Designing a minibinder against a bacterial PilZ domain-containing protein

The site on this PilZ domain-containing protein poses a mixed chemical problem. Its strands and loops place hydrophobic side chains beside charged ones, most of them acidic. A binder has to cover nonpolar surface while leaving each nearby charge with a partner or with access to water.

Target sequence: MPEKRTIPRKKFDMYLRVLNDDTGEIFGHMVEVSNTGFRLETVGPQEVGKDFYLRIELTPDLGTMPFIVFIAQSRWCKMDVIQPNLYQVGFELVEMLPEDREVYMRIMEKYAAKT

The starting design is a helical minibinder of 94 residues: MDLEELERLREEVFEAIERYVRGDRSALPIIEEIMDEMREIANKNPDYVELLLRVLREAAMQGDEELGELVSRQIARTLRKALEAKKRAEAEAQ

The two are predicted to dock like this:
Amino acid sequence: MPEKRTIPRKKFDMYLRVLNDDTGEIFGHMVEVSNTGFRLETVGPQEVGKDFYLRIELTPDLGTMPFIVFIAQSRWCKMDVIQPNLYQVGFELVEMLPEDREVYMRIMEKYAAKT
Amino acid sequence: MDLEELERLREEVFEAIERYVRGDRSALPIIEEIMDEMREIANKNPDYVELLLRVLREAAMQGDEELGELVSRQIARTLRKALEAKKRAEAEAQ
């Protein structure tokens, strides 16, 4: 009965890695999304007010492209209350290809379940 | 003109991509060189940024993971320059 599960317990099923496009390395994991921004969980703190060049690799249900690449600006960064090596970082979307915005909207629909 | 040159480079890059996809891995540095030239044109003339980005997306769809990483970095560099130009124009308007 998959419909009985709450969104918090299903968030790991919606696990999306976000990579630093400059290095190709994992930057963080998508935790929460909206039409104007998103929240990542990262290892280590992140500078606030900085533009980041990020990549999301796509599964076929999200689009035909292998990835999307975009620019997002960090708006806040807070140490995780439970895991002190992890940080919660809020981002605002800055620049994205129009076609990739359709993909982002599909990602948002998967993560936009209100708790 | 820059548009004619960009369209010629588009044809050349997809010819090189076809060689790469057929197994000629020596085509990869050729693809990168052509993409760098296309990006230099777009850097000088922002009206061509959207055209460049469409070419790069098509290249990613036709290639493998290695070509995809190259394309991803080219897209990011193109977006970076577009954002820098946008910020500069906004600062001058104040």

All structures here are computed rather than measured, so every effect on binding is a prediction. Each design is made from the best design so far and compared with it.

1. Q: What would you expect from M61G in the binder's third helix? A: Expect roughly unchanged binding. M61 rests against target M65, whereas glycine makes no lasting contact. The pose shifts: binder R57 loses its salt bridge to target D100, while binder I75 reaches target M65 and P66. The methionine seems dispensable, but the edit is not kept.

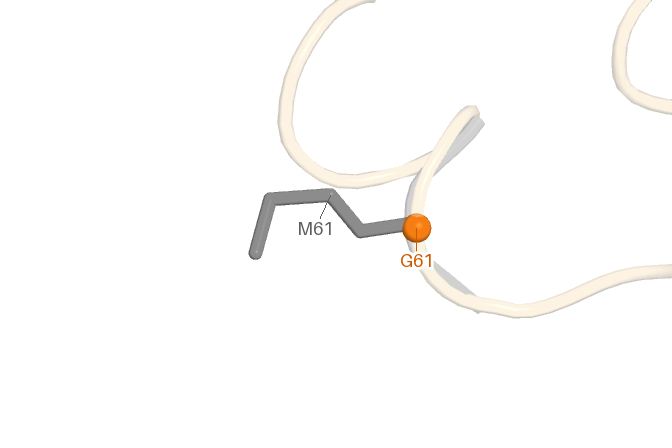
M61G is shown with the old side chain in gray and the new residue in orange; target residues are blue in the close-ups, though none is near enough here. Each close-up shows one of several predicted models, with close polar atoms joined by dashes; the text follows the consensus of the predictions, so the two can differ.

2. Q: What do A60K in helix 3 and R80A in helix 4 do to affinity? A: They lower predicted affinity sharply. Beforehand, A60 nestles against target M65, P66 and F67, and R80 lies on target Y53. Afterward, the binder cannot be placed reliably. Lysine may be too long and charged for the hydrophobic niche, but the two effects cannot be separated.

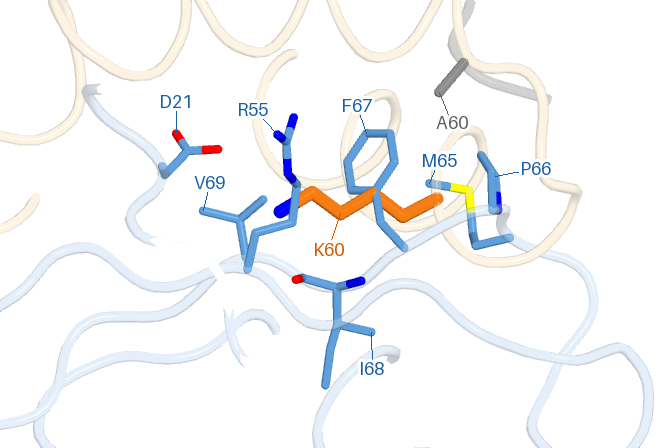
A60K is shown with target residues including M65, P66 and F67.

3. Q: Is R57L, in helix 3, a gain-of-affinity edit? A: No, it greatly reduces predicted affinity. R57 touches target M65 and E99 and forms a salt bridge with target D100. The leucine variant has no dependable pose. Leucine cannot pair with a carboxylate, which probably makes it a poor match for this acidic edge.

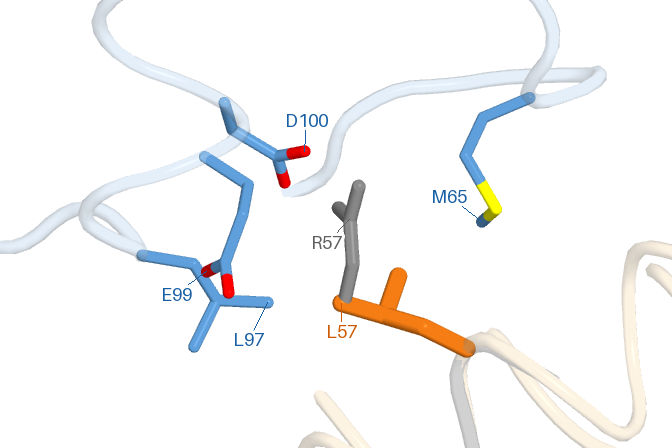
R57L is shown with target M65, L97, E99 and D100.

4. Q: Does the M61E variant show enhanced affinity over the best design so far? A: No, modelled affinity is much diminished. Glutamate replaces a side chain that lies on target M65, and no convincing complex emerges. Since glycine is tolerated here, the added charge is a likelier cause than the missing methionine.

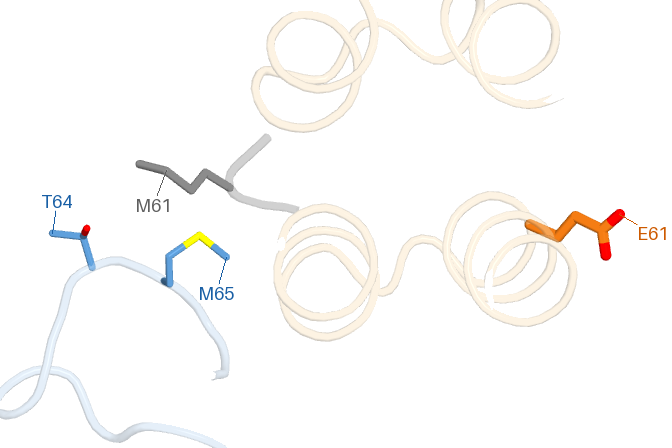
M61E is shown with target T64 and M65.

5. Q: What would you expect from A60D alone? A: Expect much weaker binding. Alanine's methyl group fits against target M65, P66 and F67, but with aspartate the binder's placement becomes uncertain. Burying a carboxylate there would probably strip away its water without supplying a partner.

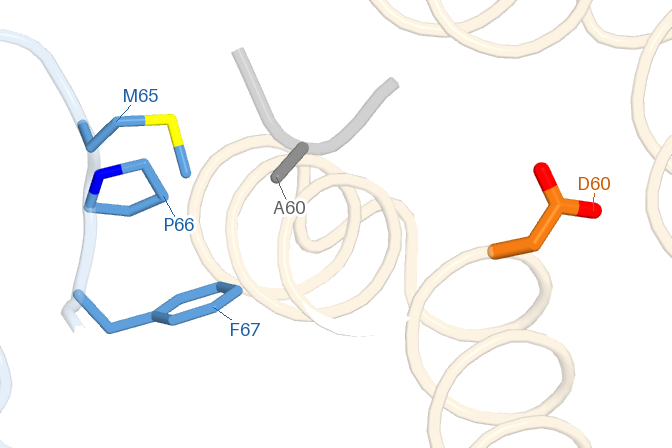
A60D is shown with target M65, P66 and F67.

6. Q: What does L83V, in helix 4, do to affinity? A: Nothing meaningful; predicted affinity holds steady. Valine keeps leucine's contacts with target I71 and V94 and also touches target E95. Elsewhere, binder E65 comes near the like-charged target E57. Either aliphatic side chain appears to serve, and leucine stays.

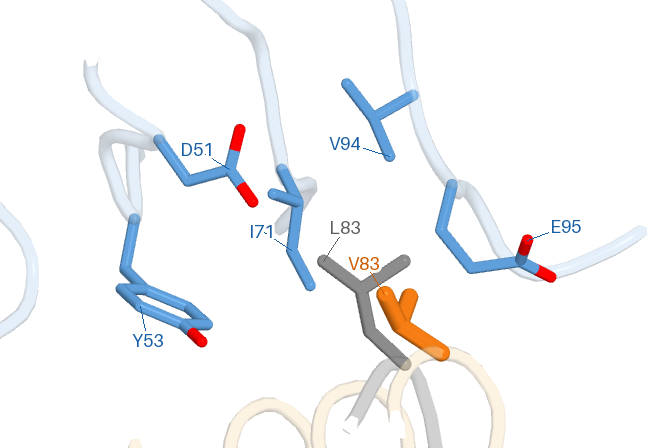
L83V is shown with target residues including I71, V94 and E95.

7. Q: Is I30R, in helix 2, a gain-of-affinity edit? A: Yes, predicted affinity improves. Neither isoleucine nor arginine holds a contact with the target at this position. Elsewhere, binder R57 gains a salt bridge to target E99, and binder M61 leaves target M65. Any effect seems indirect, and the contacts do not clearly explain it. I30R is carried forward.

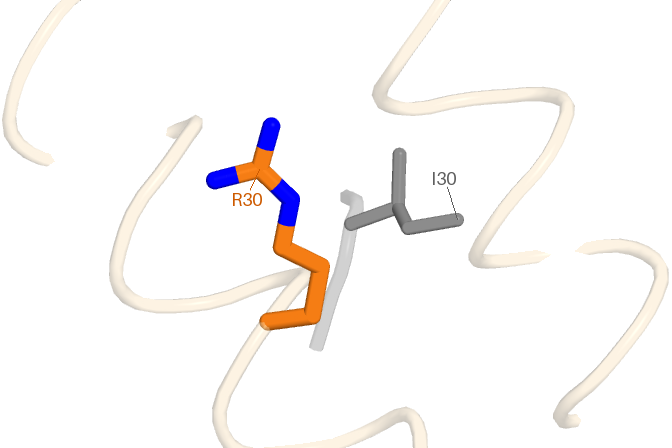
I30R is shown, with no target residue near enough to draw.

8. Q: Does I75W, in helix 4, enhance affinity over the best design so far? A: No, computed affinity is greatly diminished. Isoleucine sits against target V69 and L97, while tryptophan lies on target M65, P66 and F67 in a shifted pose. Binder A60 loses that same patch, suggesting that the bulky ring displaces it. New salt bridges from binder R80 to target D21 and D22 apparently do not compensate.

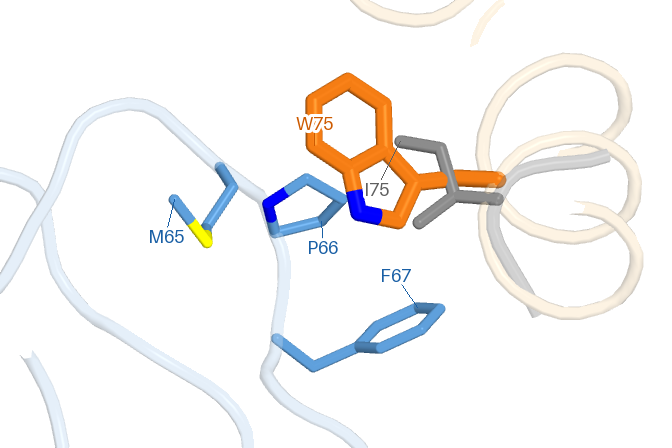
I75W is shown with target M65, P66 and F67.

9. Q: What would you expect from A76G with K87R, both in helix 4? A: Expect stronger binding, probably. A76 rests on target Y53, whereas glycine only grazes target D21 and V69. R87 preserves lysine's salt bridge to target D51. Binder R80 gains a salt bridge to target D22, and binder L79 loses contact with target F70. The helix may settle more comfortably, but neither edit can be credited alone. Both are kept.

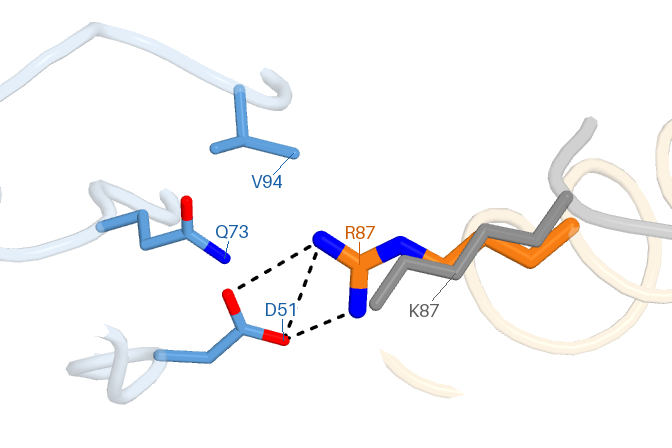
K87R is shown with target D51, Q73 and V94.

10. Q: What does R80G do to affinity? A: It raises predicted affinity. Arginine's salt bridge to target D22 and its packing against target Y53 give way to glancing contact with target Y53 and I71. Binder L79 also loses target V69. These losses do not explain the gain, although removing a long side chain may relieve crowding. R80G joins the best design so far.

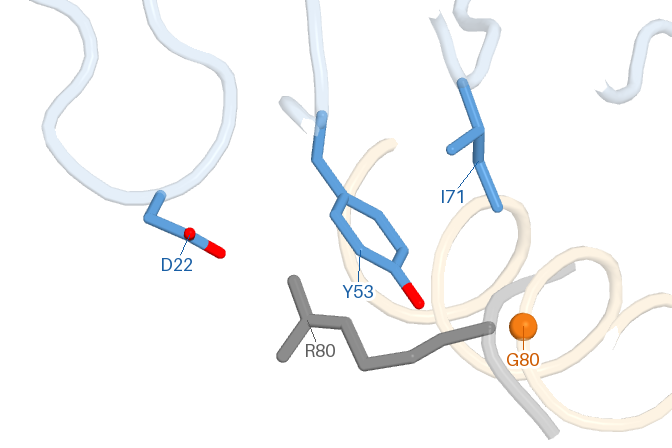
R80G is shown with target D22, Y53 and I71.

11. Q: Is L79S with G80V a gain-of-affinity pair? A: No, it reduces predicted affinity severely. L79 fits among target I71, E95, M96 and L97, while G80 just brushes the surface. With both edits, no reliable pose is found. Serine may leave a hydrophobic gap, valine may crowd the target, or both.

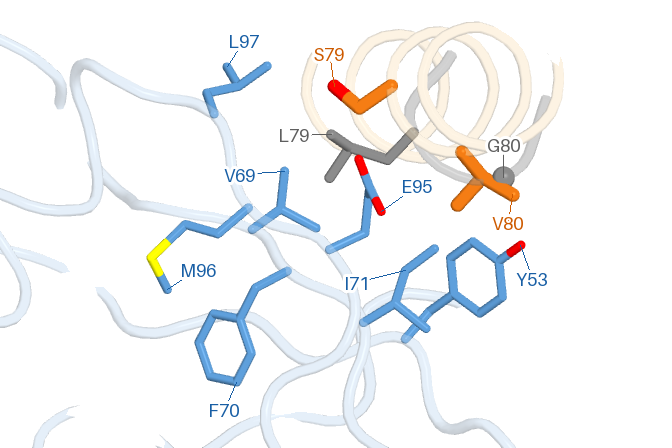
L79S and G80V are shown with target residues including Y53, I71, M96 and L97.

12. Q: Does the L79F variant show enhanced affinity? A: No, predicted affinity falls steeply. Leucine's fit against target I71 and E95 through L97 gives way to an uncertain complex. Phenylalanine is also hydrophobic, so the trouble probably lies in its larger, flatter shape.

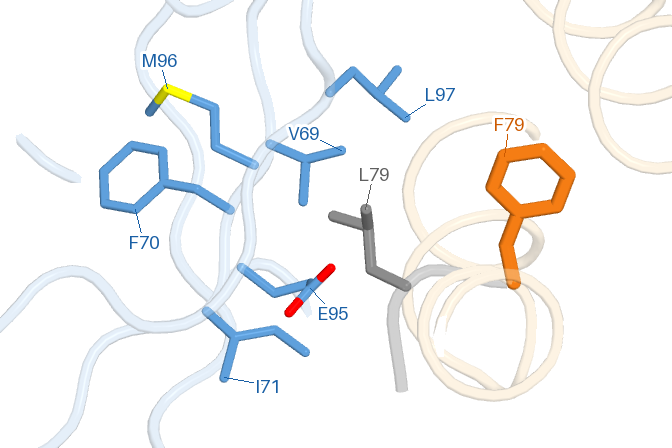
L79F is shown with target residues including I71, E95, M96 and L97.

13. Q: What would you expect from R73N, in helix 4? A: Expect weaker binding, likely. Arginine only skims target D21 and D22, whereas asparagine hydrogen-bonds to both the backbone and side chain of target D21. Binder I75, however, loses target V69. The new bonds may not repay that lost packing or the removal of a positive charge beside an acidic loop.

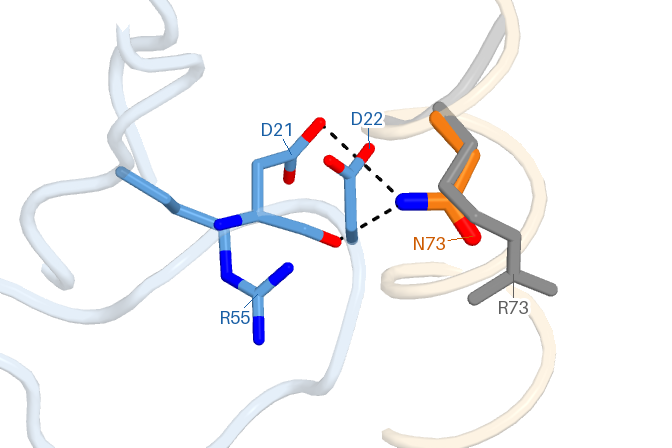
R73N is shown with target D21, D22 and R55.

14. Q: What does S72R, in helix 4, do to affinity? A: It lowers modelled affinity a great deal. Serine hydrogen-bonds to target D21 and R55 and touches target F67. The arginine variant cannot be positioned with confidence. Its length and positive charge probably sit badly beside target R55.

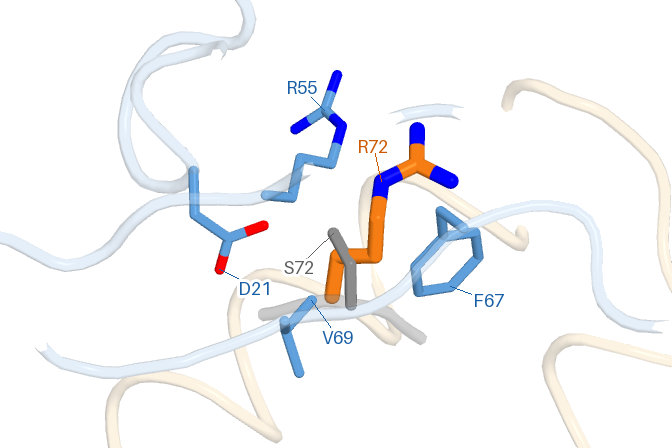
S72R is shown with target D21, R55, F67 and V69.

15. Q: Is L79Y a gain-of-affinity edit? A: No, predicted affinity drops sharply. Tyrosine keeps leucine's partners, adds target F70 and hydrogen-bonds to the backbone of target L97. Meanwhile, binder I75 loses target L97 and binder R57 picks it up. The contacts alone do not explain so large a drop, but together with L79F it suggests that an aromatic ring fits poorly here.

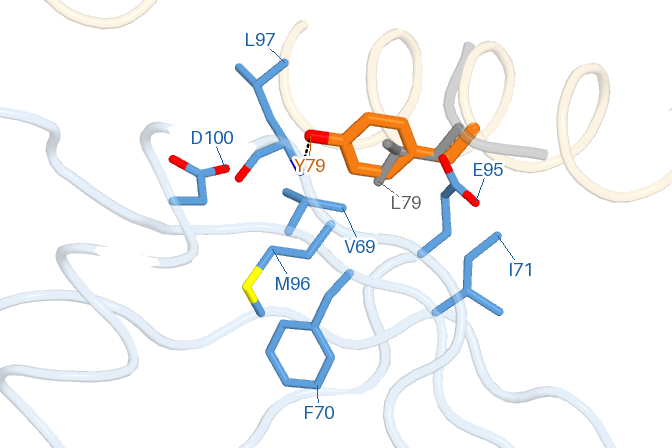
L79Y is shown with target residues including F70, I71 and L97.

16. Q: Does the S72A variant show enhanced affinity? A: No, computed affinity is much diminished. Alanine loses serine's hydrogen bonds to target D21 and R55, along with its contact with target F67. The pose shifts, separating binder A60 from target M65 and binder I75 from target L97. The serine hydroxyl seems to help hold the binder in register.

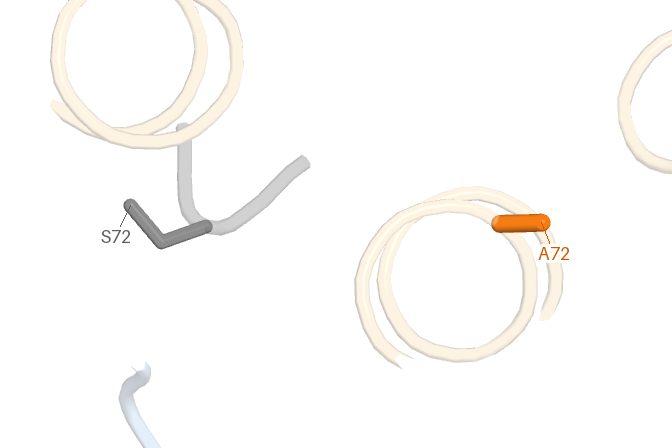
S72A is shown, with no target residue near enough to draw.

17. Q: What would you expect from I75W combined with R87K? A: Expect far weaker binding. I75 lies against target F67, V69 and L97, and R87 pairs with target D51. The variant yields no trustworthy pose. Tryptophan is the likelier cause, since it fares badly alone in design 8 and lysine makes the same salt bridge in the starting design.

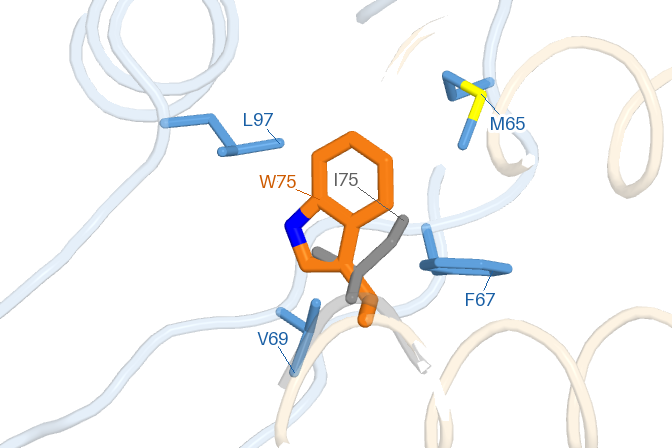
I75W is shown with target M65, F67, V69 and L97.

18. Q: What does S72Y do to affinity? A: It lowers predicted affinity. Tyrosine trades serine's hydrogen bonds for packing against target R55, F67 and V69. Binder A60 loses its hydrophobic patch, and binder R73 approaches the like-charged target R55. The ring's packing may offer partial compensation, which would explain a milder loss than with alanine or arginine.

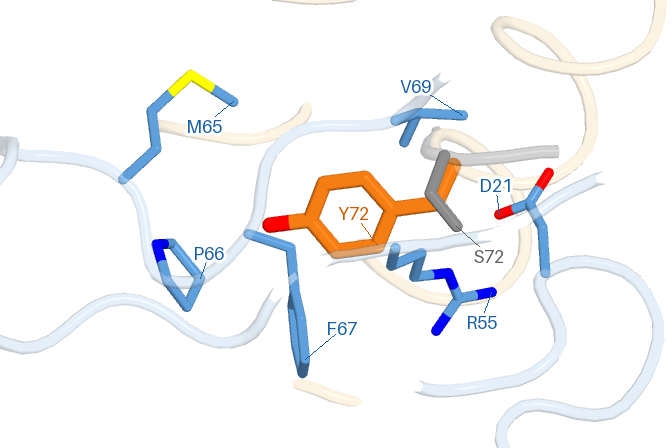
S72Y is shown with target residues including D21, R55, F67 and V69.

19. Q: Is M61R a gain-of-affinity edit? A: No, it greatly reduces predicted affinity. Methionine lies along target T64 and M65, while arginine leaves the binding mode unresolved. With glycine tolerated and both glutamate and arginine costly, this position appears to disfavor charge of either sign.

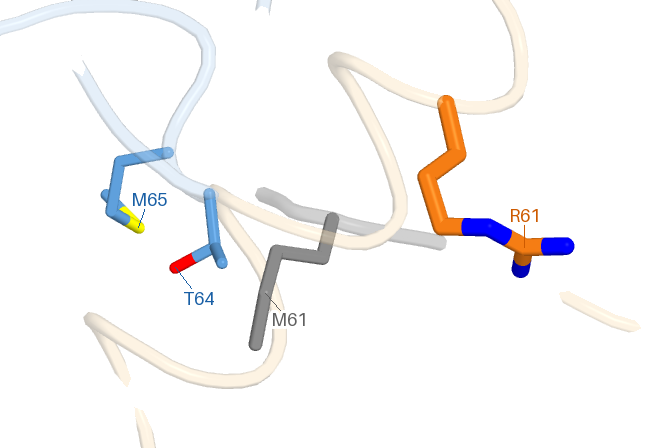
M61R is shown with target T64 and M65.

The best design overall is design 10, which carries I30R, A76G, R80G and K87R. Its interface is modelled with confidence, and it is predicted to bind far better than the starting design.

Final sequence: MDLEELERLREEVFEAIERYVRGDRSALPRIEEIMDEMREIANKNPDYVELLLRVLREAAMQGDEELGELVSRQIGRTLGKALEAKRRAEAEAQ

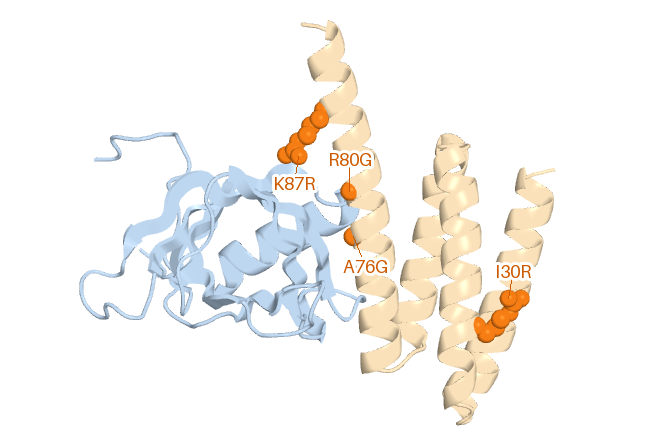
The final complex is shown with the target in pale blue, the binder in pale orange and the edited residues as orange spheres.

The predictions favor a binder that lays small or aliphatic side chains from helices 3 and 4 on the target's hydrophobic surface. Binder A60 meets target M65, P66 and F67; binder I75 covers target F67, V69 and L97; and binder L79 fits between target I71 and E95 through L97. Binder position 83 accepts leucine or valine against target I71 and V94.

Around this core, they favor matched polar groups: binder S72 bonding to target D21 and R55, binder R57 pairing with target D100, and a positive side chain at binder position 87 pairing with target D51. On the binder, arginine is preferred to asparagine at 73, glycine to arginine at 80, and arginine to isoleucine at 30, away from the interface. Glycine at 76 is supported only together with K87R.

The predictions argue against charge at binder positions 60 and 61, leucine at 57, tryptophan at 75, aromatic rings at 79, and either removing the hydroxyl or adding bulk at 72. On this surface, a side chain of the right size and polarity appears to matter more than one that makes extra contacts.